User: The site centers on an exposed aspartate, in a loop just past a helix of DNA-binding protein HU-beta from the Terrabacteria group. How does this antibody Fv meet it?

Target: MNQRELAWQVAKQLDYNKADVEEIIDCFLRNITTAMAAGEKVRLVGFGIFETHNRAGREGRNPQTGEKIFIPETKTPAFIAGRVLKDAVKHTPQTETPPLS

Starting Fv: VH: DVQLQESGPSLVKPSQTLSLTCSVTGDTKNVYSWSWIRKFPGNRLEYMGYVHDDGDTFYNPSLKSRISITRDTSKNQYYLDLNSVTTEDTATYYCANGNHQYWGQGTLVTVSA VL: DIVLTQSPATLSVTPGNSVSLSCRASQSVFSLLHWYQQKSHESPRLLIKAASTLMSGIPSRFSGSGSGTDFTLSINSVETEDFGMYFCQQYLTFPKTFGGGTKLEIK

A model of the two together, with the target as the first chain:
């Protein structure tokens, strides 16, 4: 399922214009990106938290030369799933696919 | 407000096609899809499917390929065709908008020899 | 399909008393659940959308609560016009499905 298909499912569930829902979802995702880039957390109740993790600078080695190098501090986006989402995925019905012979 | 009215035959013979019309009046600017729901004797409700204004449809798998939902937006009319009916298709048939805020009055259709 | 189980099937009440109607889903529908009233010889009427949002024009004695699999419709101080059938409906997945209904009747 891609982003457009998800938008269309929402539009059908709620009786909305499909193109309008596509725009809403695009704008929703853009706002999450903008908030995270500004160092804010985005907490979605019943779903999870979007946040940025800082990785401290550390010493490493150049794999080509073996010389010591400094790996600078970086920011990494992360998603921390909430309990409701985790429980829903855990209880998803399993479907057995017959083995190919 | 939106008003819906079902029309069509009240008696259909087994193996024939049940054809119903939903006529819509009022302000539909914020309504984008139209659905059919039926209520069996004994008060069980079944969602049959929808047609969206762009022509996209969904049909309940329980009806398989027997169902067709179509539209004529120039007349503000929406149609249900249910093929190869049996006595088990006896029900009150409702049209409604996609989020089921607006319902027609319902029409009882009896399938009997 | 998601199965919705309503209980009790019939609930007898004296006007003025309060009641609660139950709807249980076979899997989580989150808050994507509607409540409808259907009086004799009438079409269904949407009372509460999204588990807890009271529709415009519906008396404040009606309320909805719950999420996930367990949902409740409450009527404080039942009035004579409240007797009839009550249905829940999930709209998370297609086909949308309805509960079997609860008949609210005069004791």
């Amino acid at each position: 399922m891609n982003q457009r298909e998800l938008a269309w499912q929402v539009a059908k569930q709620l009786d909305y214009n499909k193109a309008d829902v596509e725009e809403i979802i695009d704008c929703f995702l853009r706002n999450i990106t903008t908030a995270m880039a500004a160092g804010e957390k985005v907490r979605l109740v019943g779903f999870g938290i979007f946040e940025t993790h800082n990785r401290a600078g550390r010493e490493g080695r150049n794999p080509q030369t073996g010389e010591k190098i400094f790996i600078p501090e970086t920011k990494t986006p992360a998603f921390i799933a909430g309990r409701v989402l985790k429980d829903a995925v855990k209880h998803t019905p399993q479907t057995e696919t017959p083995p190919l012979s | 407000d939106v008003q819906l009215q079902e029309s069509g035959p009240s008696l259909v013979k087994p193996s024939q096609t049940l054809s119903l019309t939903c006529s819509v009046t009022g302000d539909t600017k914020n309504v984008y899809s139209w659905s059919w729901i039926r209520k069996f004797p004994g008060n069980r409700l079944e969602y049959m499917g929808y047609v969206h204004d762009d022509g996209d449809t969904f049909y309940n798998p329980s009806l398989k390929s027997r169902i067709s939902i179509t539209r004529d937006t120039s007349k503000n009319q929406y149609y249900l065709d249910l093929n190869s009916v049996t006595t088990e298709d006896t029900a009150t048939y409702y049209c409604a908008n996609g989020n089921h805020q607006y319902w027609g009055q319902g029409t009882l259709v009896t399938v009997s020899a | 399909d998601i199965v919705l189980t309503q209980s009790p099937a019939t609930l007898s009440v004296t006007p003025g008393n309060s009641v609660s109607l139950s709807c249980r889903a076979s899997q989580s529908v989150f808050s994507l659940l509607h409540w409808y009233q259907q009086k004799s010889h009438e079409s269904p009427r949407l009372l509460i959308k999204a588990a807890s949002t009271l529709m415009s024009g519906i008396p404040s004695r009606f309320s909805g609560s719950g999420s996930g699999t367990d949902f409740t419709l409450s009527i404080n101080s039942v009035e004579t016009e409240d007797f009839g059938m009550y249905f829940c409906q999930q709209y998370l997945t297609f086909p949308k499905t309805f509960g079997g209904g609860t008949k609210l009747e005069i004791k």

Reply: Numbered sequentially along each chain, that is target Asp15, hydrogen-bonded by heavy Tyr32, Ser33, Asn97 and Gly98. Heavy CDR2 faces target Lys12 and Lys18, and light CDR3 meets target Gln13 and Leu14. Every structure and outcome here is computed, not measured. Each trial is compared with the parent sequence, the best design so far.

User: What does heavy Tyr32His + Asp53Tyr + Gly98Phe do?

Reply: It is strongly disfavored by the calculation. The parent's heavy Tyr32 and Gly98 bond to target Asp15 through their backbones, but the variant has no reliable pose, so its contacts cannot identify a cause.

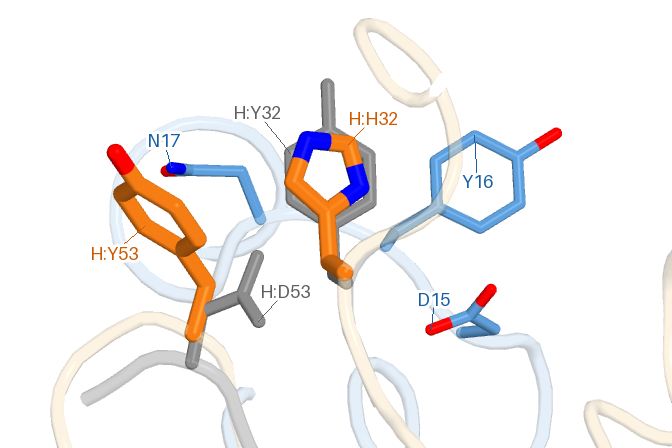
Heavy Tyr32His and Asp53Tyr near target Asp15, Tyr16 and Asn17, with old side chains gray, new ones orange and the target blue. Dashes in these pictures mark polar contacts in a single prediction; the description keeps to bonds found in a majority of the models.

User: And heavy Gly98Phe alone?

Reply: Computed binding goes down sharply, again without a dependable pose. Glycine sits close against target Asp15, and a ring may not fit this arrangement of the loops. This swap could by itself account for the previous result.

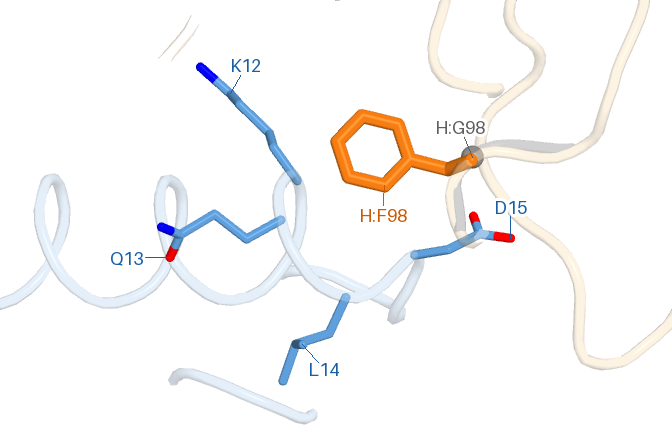
Heavy Gly98Phe overlaid on the parent pose, near target Lys12 to Asp15.

User: What about light Tyr91Leu?

Reply: It ranks lower. Tyrosine lies against target Leu14 and makes a backbone hydrogen bond to target Gln13, whereas leucine only grazes Gln13. Being hydrophobic is apparently not enough without the ring's reach.

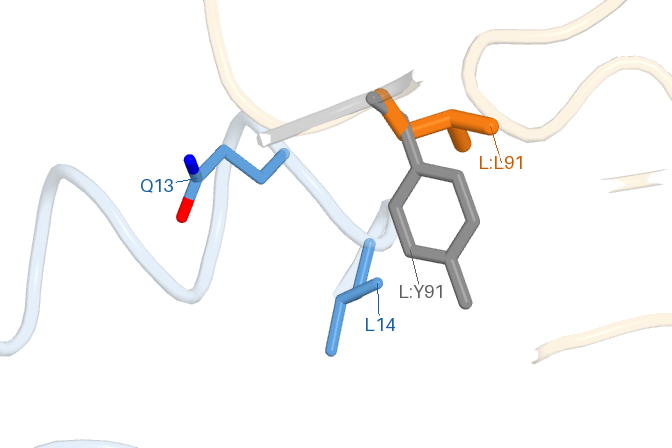
Light Tyr91Leu near target Gln13 and Leu14.

User: How does heavy Tyr32His + His52Tyr + Asp53Tyr with light Phe94Asp fare?

Reply: It is predicted to be advantageous and becomes the parent sequence. Heavy His32 adds a hydrogen bond to the target Asp15 backbone. Where histidine met only target Lys18, heavy Tyr52 also packs against Lys12 and bonds to the backbone of Tyr16 and Lys18. Heavy position 53, previously idle, now bonds to target Asn17 and the Lys18 backbone.

Light position 94 lets go of target Lys12 and Gln13, and heavy Asp56 loses its salt bridge to Lys18. The gains seem to outweigh the losses, though this trial singles out no swap.

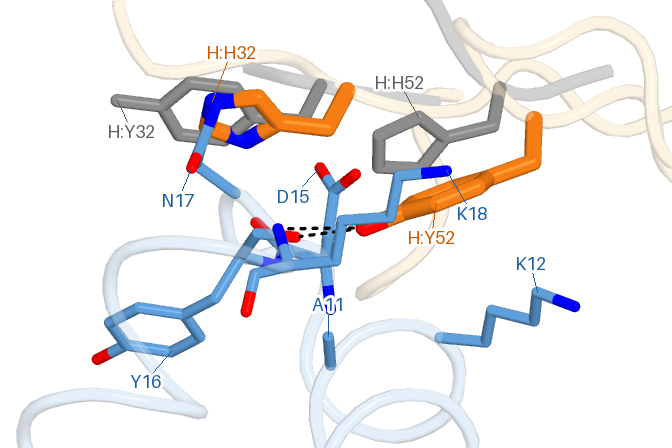
Heavy Tyr32His and His52Tyr near target Ala11, Lys12 and Asp15 to Lys18.

User: Next is heavy Asn99Arg + Gln101Pro with light Leu92Gly.

Reply: This is expected to be a stronger binder, and all three swaps carry forward. Asparagine merely rested on target Asp15, while the longer heavy Arg99 bonds to its backbone and reaches Tyr16. Heavy position 101 stays off the target, and light position 92 loses its bond to target Gln13. Light Phe30 moves from target Val84 to Gly46 and Phe47, suggesting a shifted pose, so the credit belongs to the set.

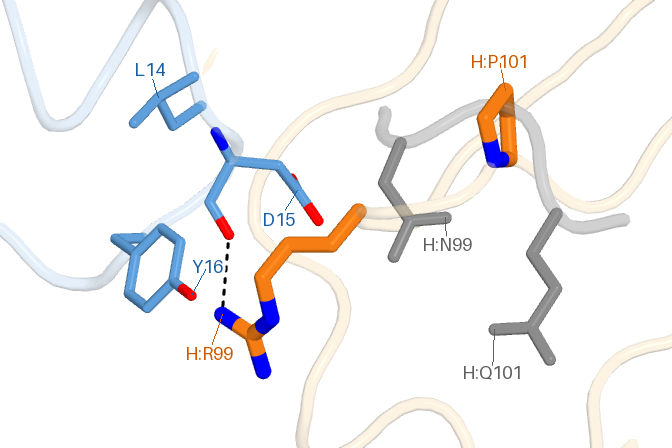
Heavy Asn99Arg and Gln101Pro near target Leu14 to Tyr16, with the old binder overlaid on the new pose.

User: What does heavy Gly98Phe do on this parent?

Reply: Computed binding goes up, making this the new parent sequence. The glycine now only brushes target Asp15, and phenylalanine makes a hydrophobic contact with target Leu14. Heavy Asn97 and Arg99 also gain a hydrogen bond and a salt bridge, respectively, to Asp15. The intervening swaps have probably made room for a ring that the starting design could not accommodate.

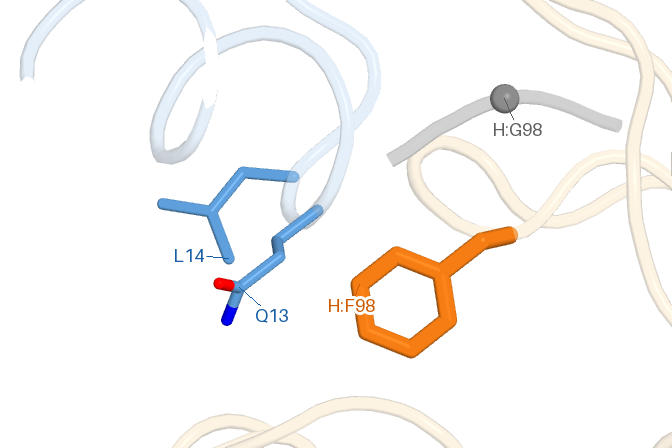
Heavy Gly98Phe near target Gln13 and Leu14, with the old binder overlaid on the new pose.

User: And heavy Tyr52Val + Tyr53Thr + Arg99Asn with light Thr93Val?

Reply: That ranks far lower. The short side chains at heavy 52 and 53 abandon nearly all the tyrosines' contacts with target Ala11, Lys12 and Tyr16 to Lys18. Neutral heavy Asn99 cannot keep the salt bridge to target Asp15. Light position 93 skims target Gln13 either way.

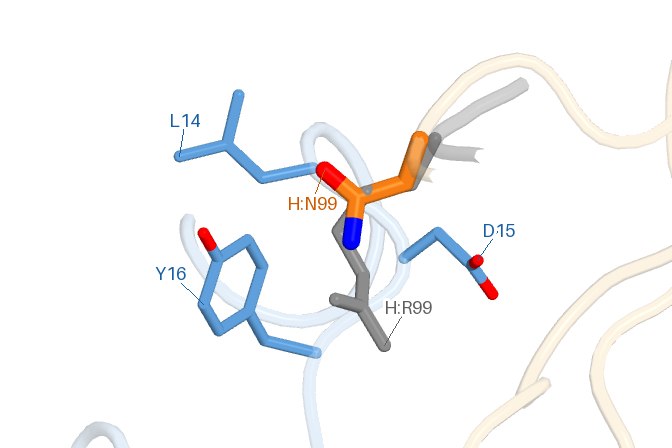
Heavy Arg99Asn near target Leu14 to Tyr16.

User: What happens with light Phe30Thr?

Reply: The calculation disfavors it. Phenylalanine covers target Gly46 and Phe47, and threonine makes no lasting contact. This nonpolar patch seems to reward a large side chain.

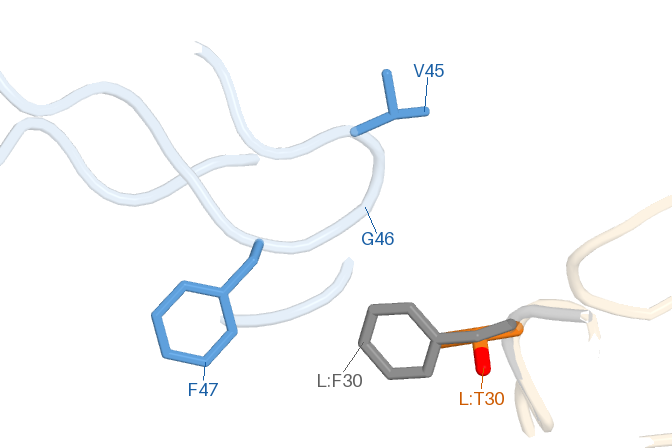
Light Phe30Thr near target Val45 to Phe47.

User: How about heavy Val31Ser + Arg99Asn with light Asp94Phe + Lys96Arg?

Reply: A much weaker binder is expected. Heavy Asn99 hydrogen-bonds to target Asp15 but lacks the salt bridge, light position 94 leaves target Gln13, and both heavy Tyr52 and Tyr53 lose their bonds to the target Lys18 backbone. Heavy position 31 and light position 96 keep their roles. New contacts with target Lys12 apparently do not compensate.

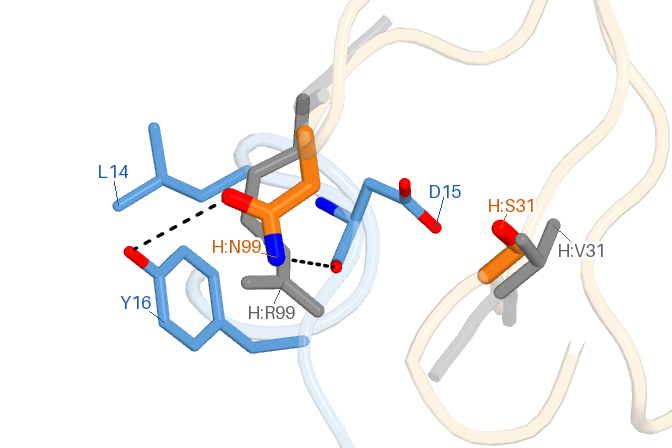
Heavy Arg99Asn and Val31Ser near target Leu14 to Tyr16.

User: Take heavy Phe98Gln with light Tyr91Asp + Gly92Ala + Asp94Gly.

Reply: The set is predicted to be severely damaging. Both rings on target Leu14 become polar residues that no longer pack there, although heavy Gln98 bonds to the backbone of target Lys12 and Gln13. Light Ala92 remains marginal, light Gly94 loses Gln13, and heavy Arg99 loses its salt bridge. Uncovering Leu14 is a plausible contributor.

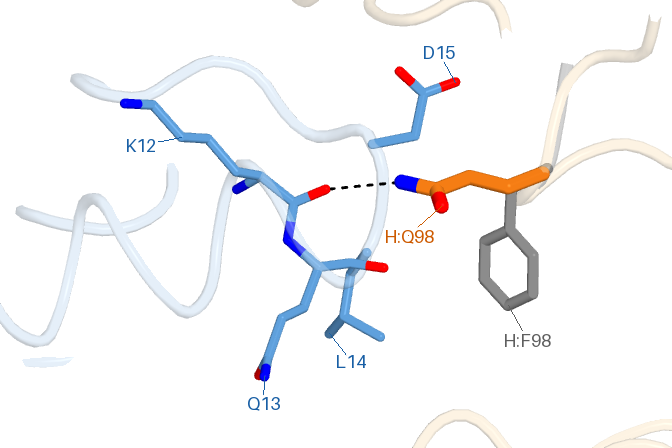
Heavy Phe98Gln near target Lys12 to Asp15.

User: What of heavy Val31Trp?

Reply: It is predicted to be tolerated, ranking about level, so the parent stays. Both residues hardly reach target Asp15, and the extra bulk finds nothing to hold.

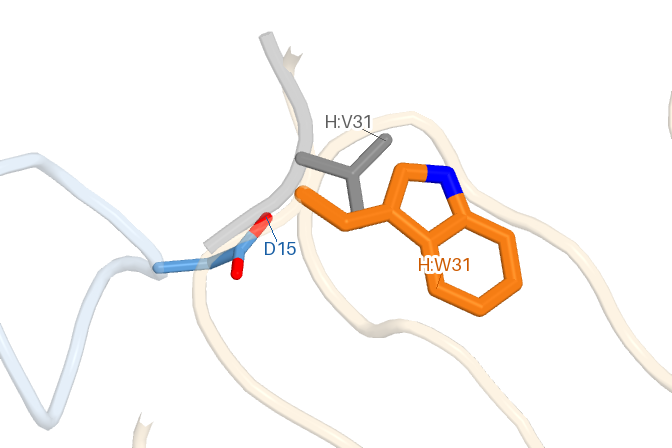
Heavy Val31Trp near target Asp15.

User: And heavy Tyr53Lys?

Reply: Computed binding is essentially unchanged, and the tyrosine stays. Lysine gives up the hydrogen bonds to target Asn17 and the Lys18 backbone, while heavy Asp56 gains a salt bridge to Lys18. Either that compensates or the lost bonds matter little.

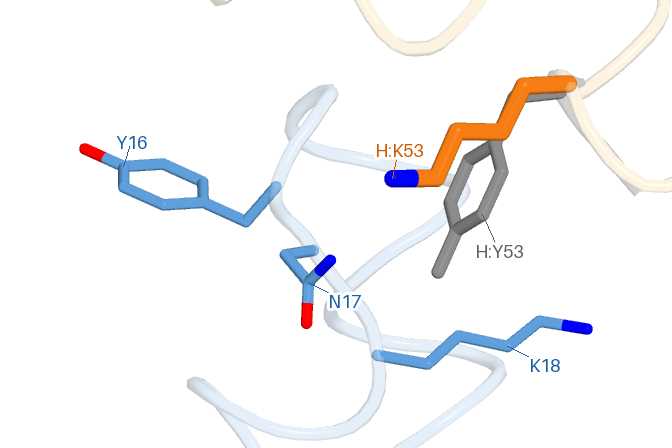
Heavy Tyr53Lys near target Tyr16 to Lys18.

User: What comes of heavy Tyr52Lys + Tyr53Leu + Asn97Arg?

Reply: It ranks far below the parent, with no trustworthy pose. The swaps remove both tyrosines and the asparagine that bonds to target Asp15. A lysine between target Lys12 and Lys18 might be repelled, but there are no contacts to confirm this.

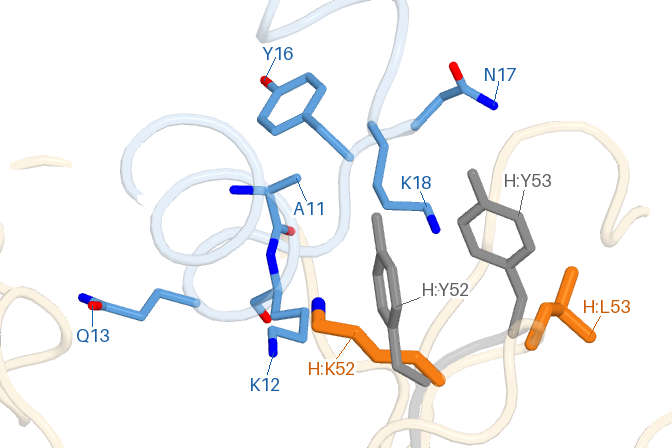
Heavy Tyr52Lys and Tyr53Leu overlaid on the parent pose, near target Ala11 to Gln13 and Tyr16 to Lys18.

User: And heavy Tyr52Ser by itself?

Reply: Computed binding drops steeply. Tyrosine packs against target Ala11, Lys12 and Lys18 and bonds to the backbone of Tyr16 and Lys18, while serine scarcely reaches Lys12. A hydroxyl seems to need the ring to carry it into place. Heavy Asp56 gains the Lys18 salt bridge here too, without rescuing the design.

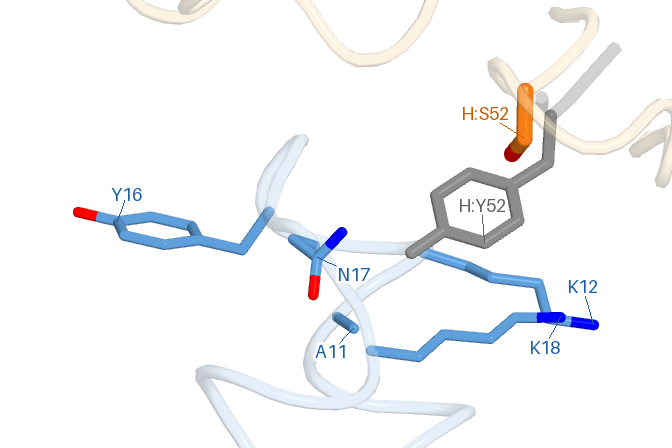
Heavy Tyr52Ser near target Ala11, Lys12 and Tyr16 to Lys18.

User: How does heavy Arg99His + His100Lys with light Lys96Thr compare?

Reply: It ranks lower. Heavy Lys100, replacing a marginal histidine, takes over the salt bridge to target Asp15, and heavy His99 turns toward target Gln13 and Leu14. However, light Thr96 loses the bond to the Gln13 backbone, and heavy Phe98 comes off Leu14. Keeping the charge pair is evidently not sufficient.

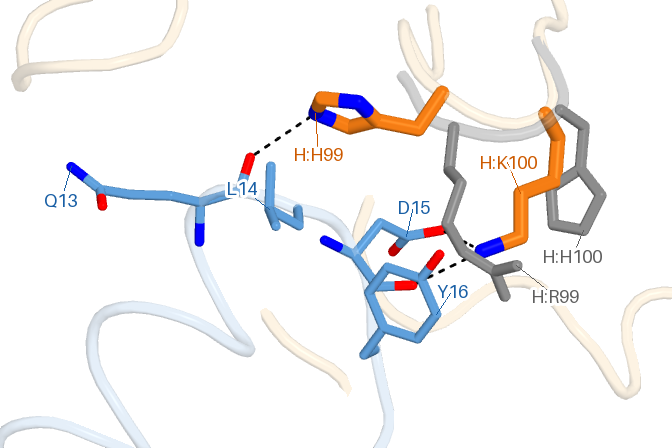
Heavy Arg99His and His100Lys near target Gln13 to Tyr16.

User: What about heavy Val31His + Arg99Trp with light Tyr91Val?

Reply: The calculation strongly disfavors it. Heavy Trp99 spreads over target Leu14 to Tyr16 and hydrogen-bonds to Tyr16, but offers Asp15 no charge. Light Val91 falls almost out of reach of Leu14, echoing the earlier leucine, and heavy position 31 stays peripheral.

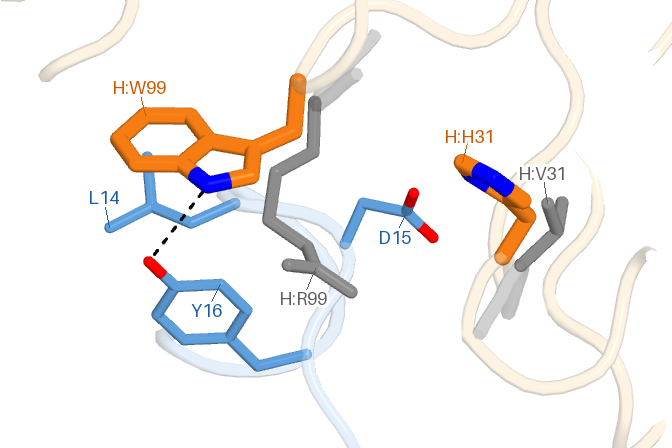
Heavy Arg99Trp and Val31His near target Leu14 to Tyr16.

User: And heavy Tyr50Met + Tyr52Asp + Tyr53Glu + Phe98Ala?

Reply: This is expected to be a far weaker binder. Heavy Met50 still meets target Lys12, and heavy Asp52 forms a salt bridge with target Lys18. Yet Tyr52's packing and backbone bonds vanish, heavy Glu53 only brushes target Asn17, and heavy Ala98 leaves target Leu14. Matching charges appears a poor substitute for filling the surface.

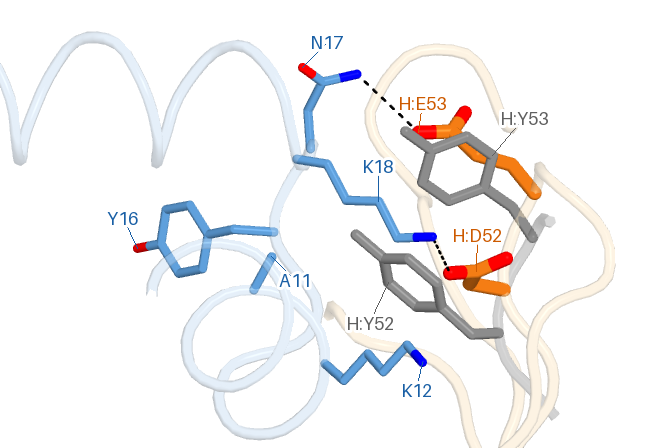
Heavy Tyr52Asp and Tyr53Glu near target Ala11, Lys12 and Tyr16 to Lys18.

User: What does the reversion heavy His32Tyr do?

Reply: It ranks about the same, and histidine is retained. Both rings lie along target Asp15 to Asn17 and bond to Asp15 through their own backbone. Histidine's additional hydrogen bond seems to add little.

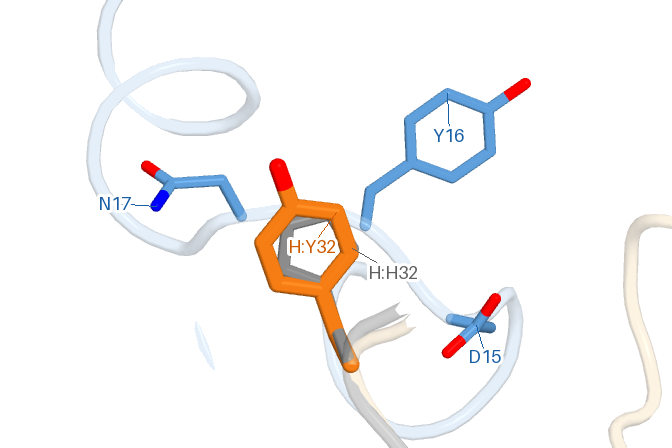
Heavy His32Tyr near target Asp15 to Asn17.

User: Which design ranks highest overall?

Reply: The one carrying heavy Tyr32His + His52Tyr + Asp53Tyr + Gly98Phe + Asn99Arg + Gln101Pro with light Leu92Gly + Phe94Asp. It ranks far above the start, with a confidently predicted interface.

Final Fv: VH: DVQLQESGPSLVKPSQTLSLTCSVTGDTKNVHSWSWIRKFPGNRLEYMGYVYYDGDTFYNPSLKSRISITRDTSKNQYYLDLNSVTTEDTATYYCANFRHPYWGQGTLVTVSA VL: DIVLTQSPATLSVTPGNSVSLSCRASQSVFSLLHWYQQKSHESPRLLIKAASTLMSGIPSRFSGSGSGTDFTLSINSVETEDFGMYFCQQYGTDPKTFGGGTKLEIK

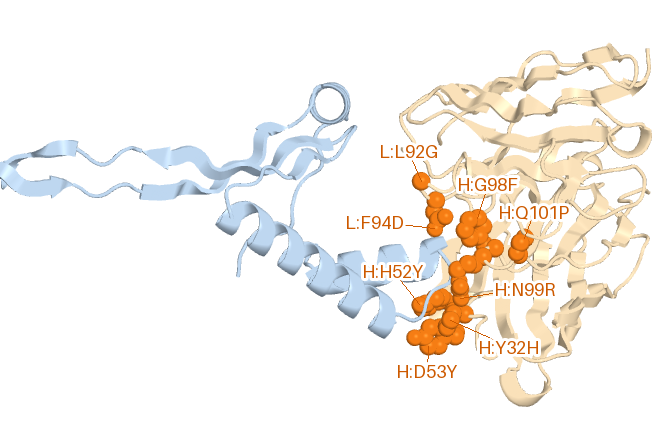
The final complex, with the target pale blue, the binder pale orange and side chains that differ from the start as orange spheres.

User: So what does this target want from a binder?

Reply: The predictions favor aromatic rings around a polar center. Single swaps support tyrosine at heavy 52, between target Lys12 and Lys18, phenylalanine at light 30, over target Gly46 and Phe47, and two rings on target Leu14: light Tyr91 and heavy Phe98. The last is favored only once the surrounding loops have changed.

Target Asp15 is held by hydrogen bonds from heavy His32, Ser33 and Asn97 and by a salt bridge from heavy Arg99, though that arginine is never changed alone. Heavy 32 accepts histidine or tyrosine, and heavy 31 and 53 show some latitude. The predictions argue against shrinking the key rings, trading them for charges, or assuming that a bulky swap behaves alike in every parent sequence.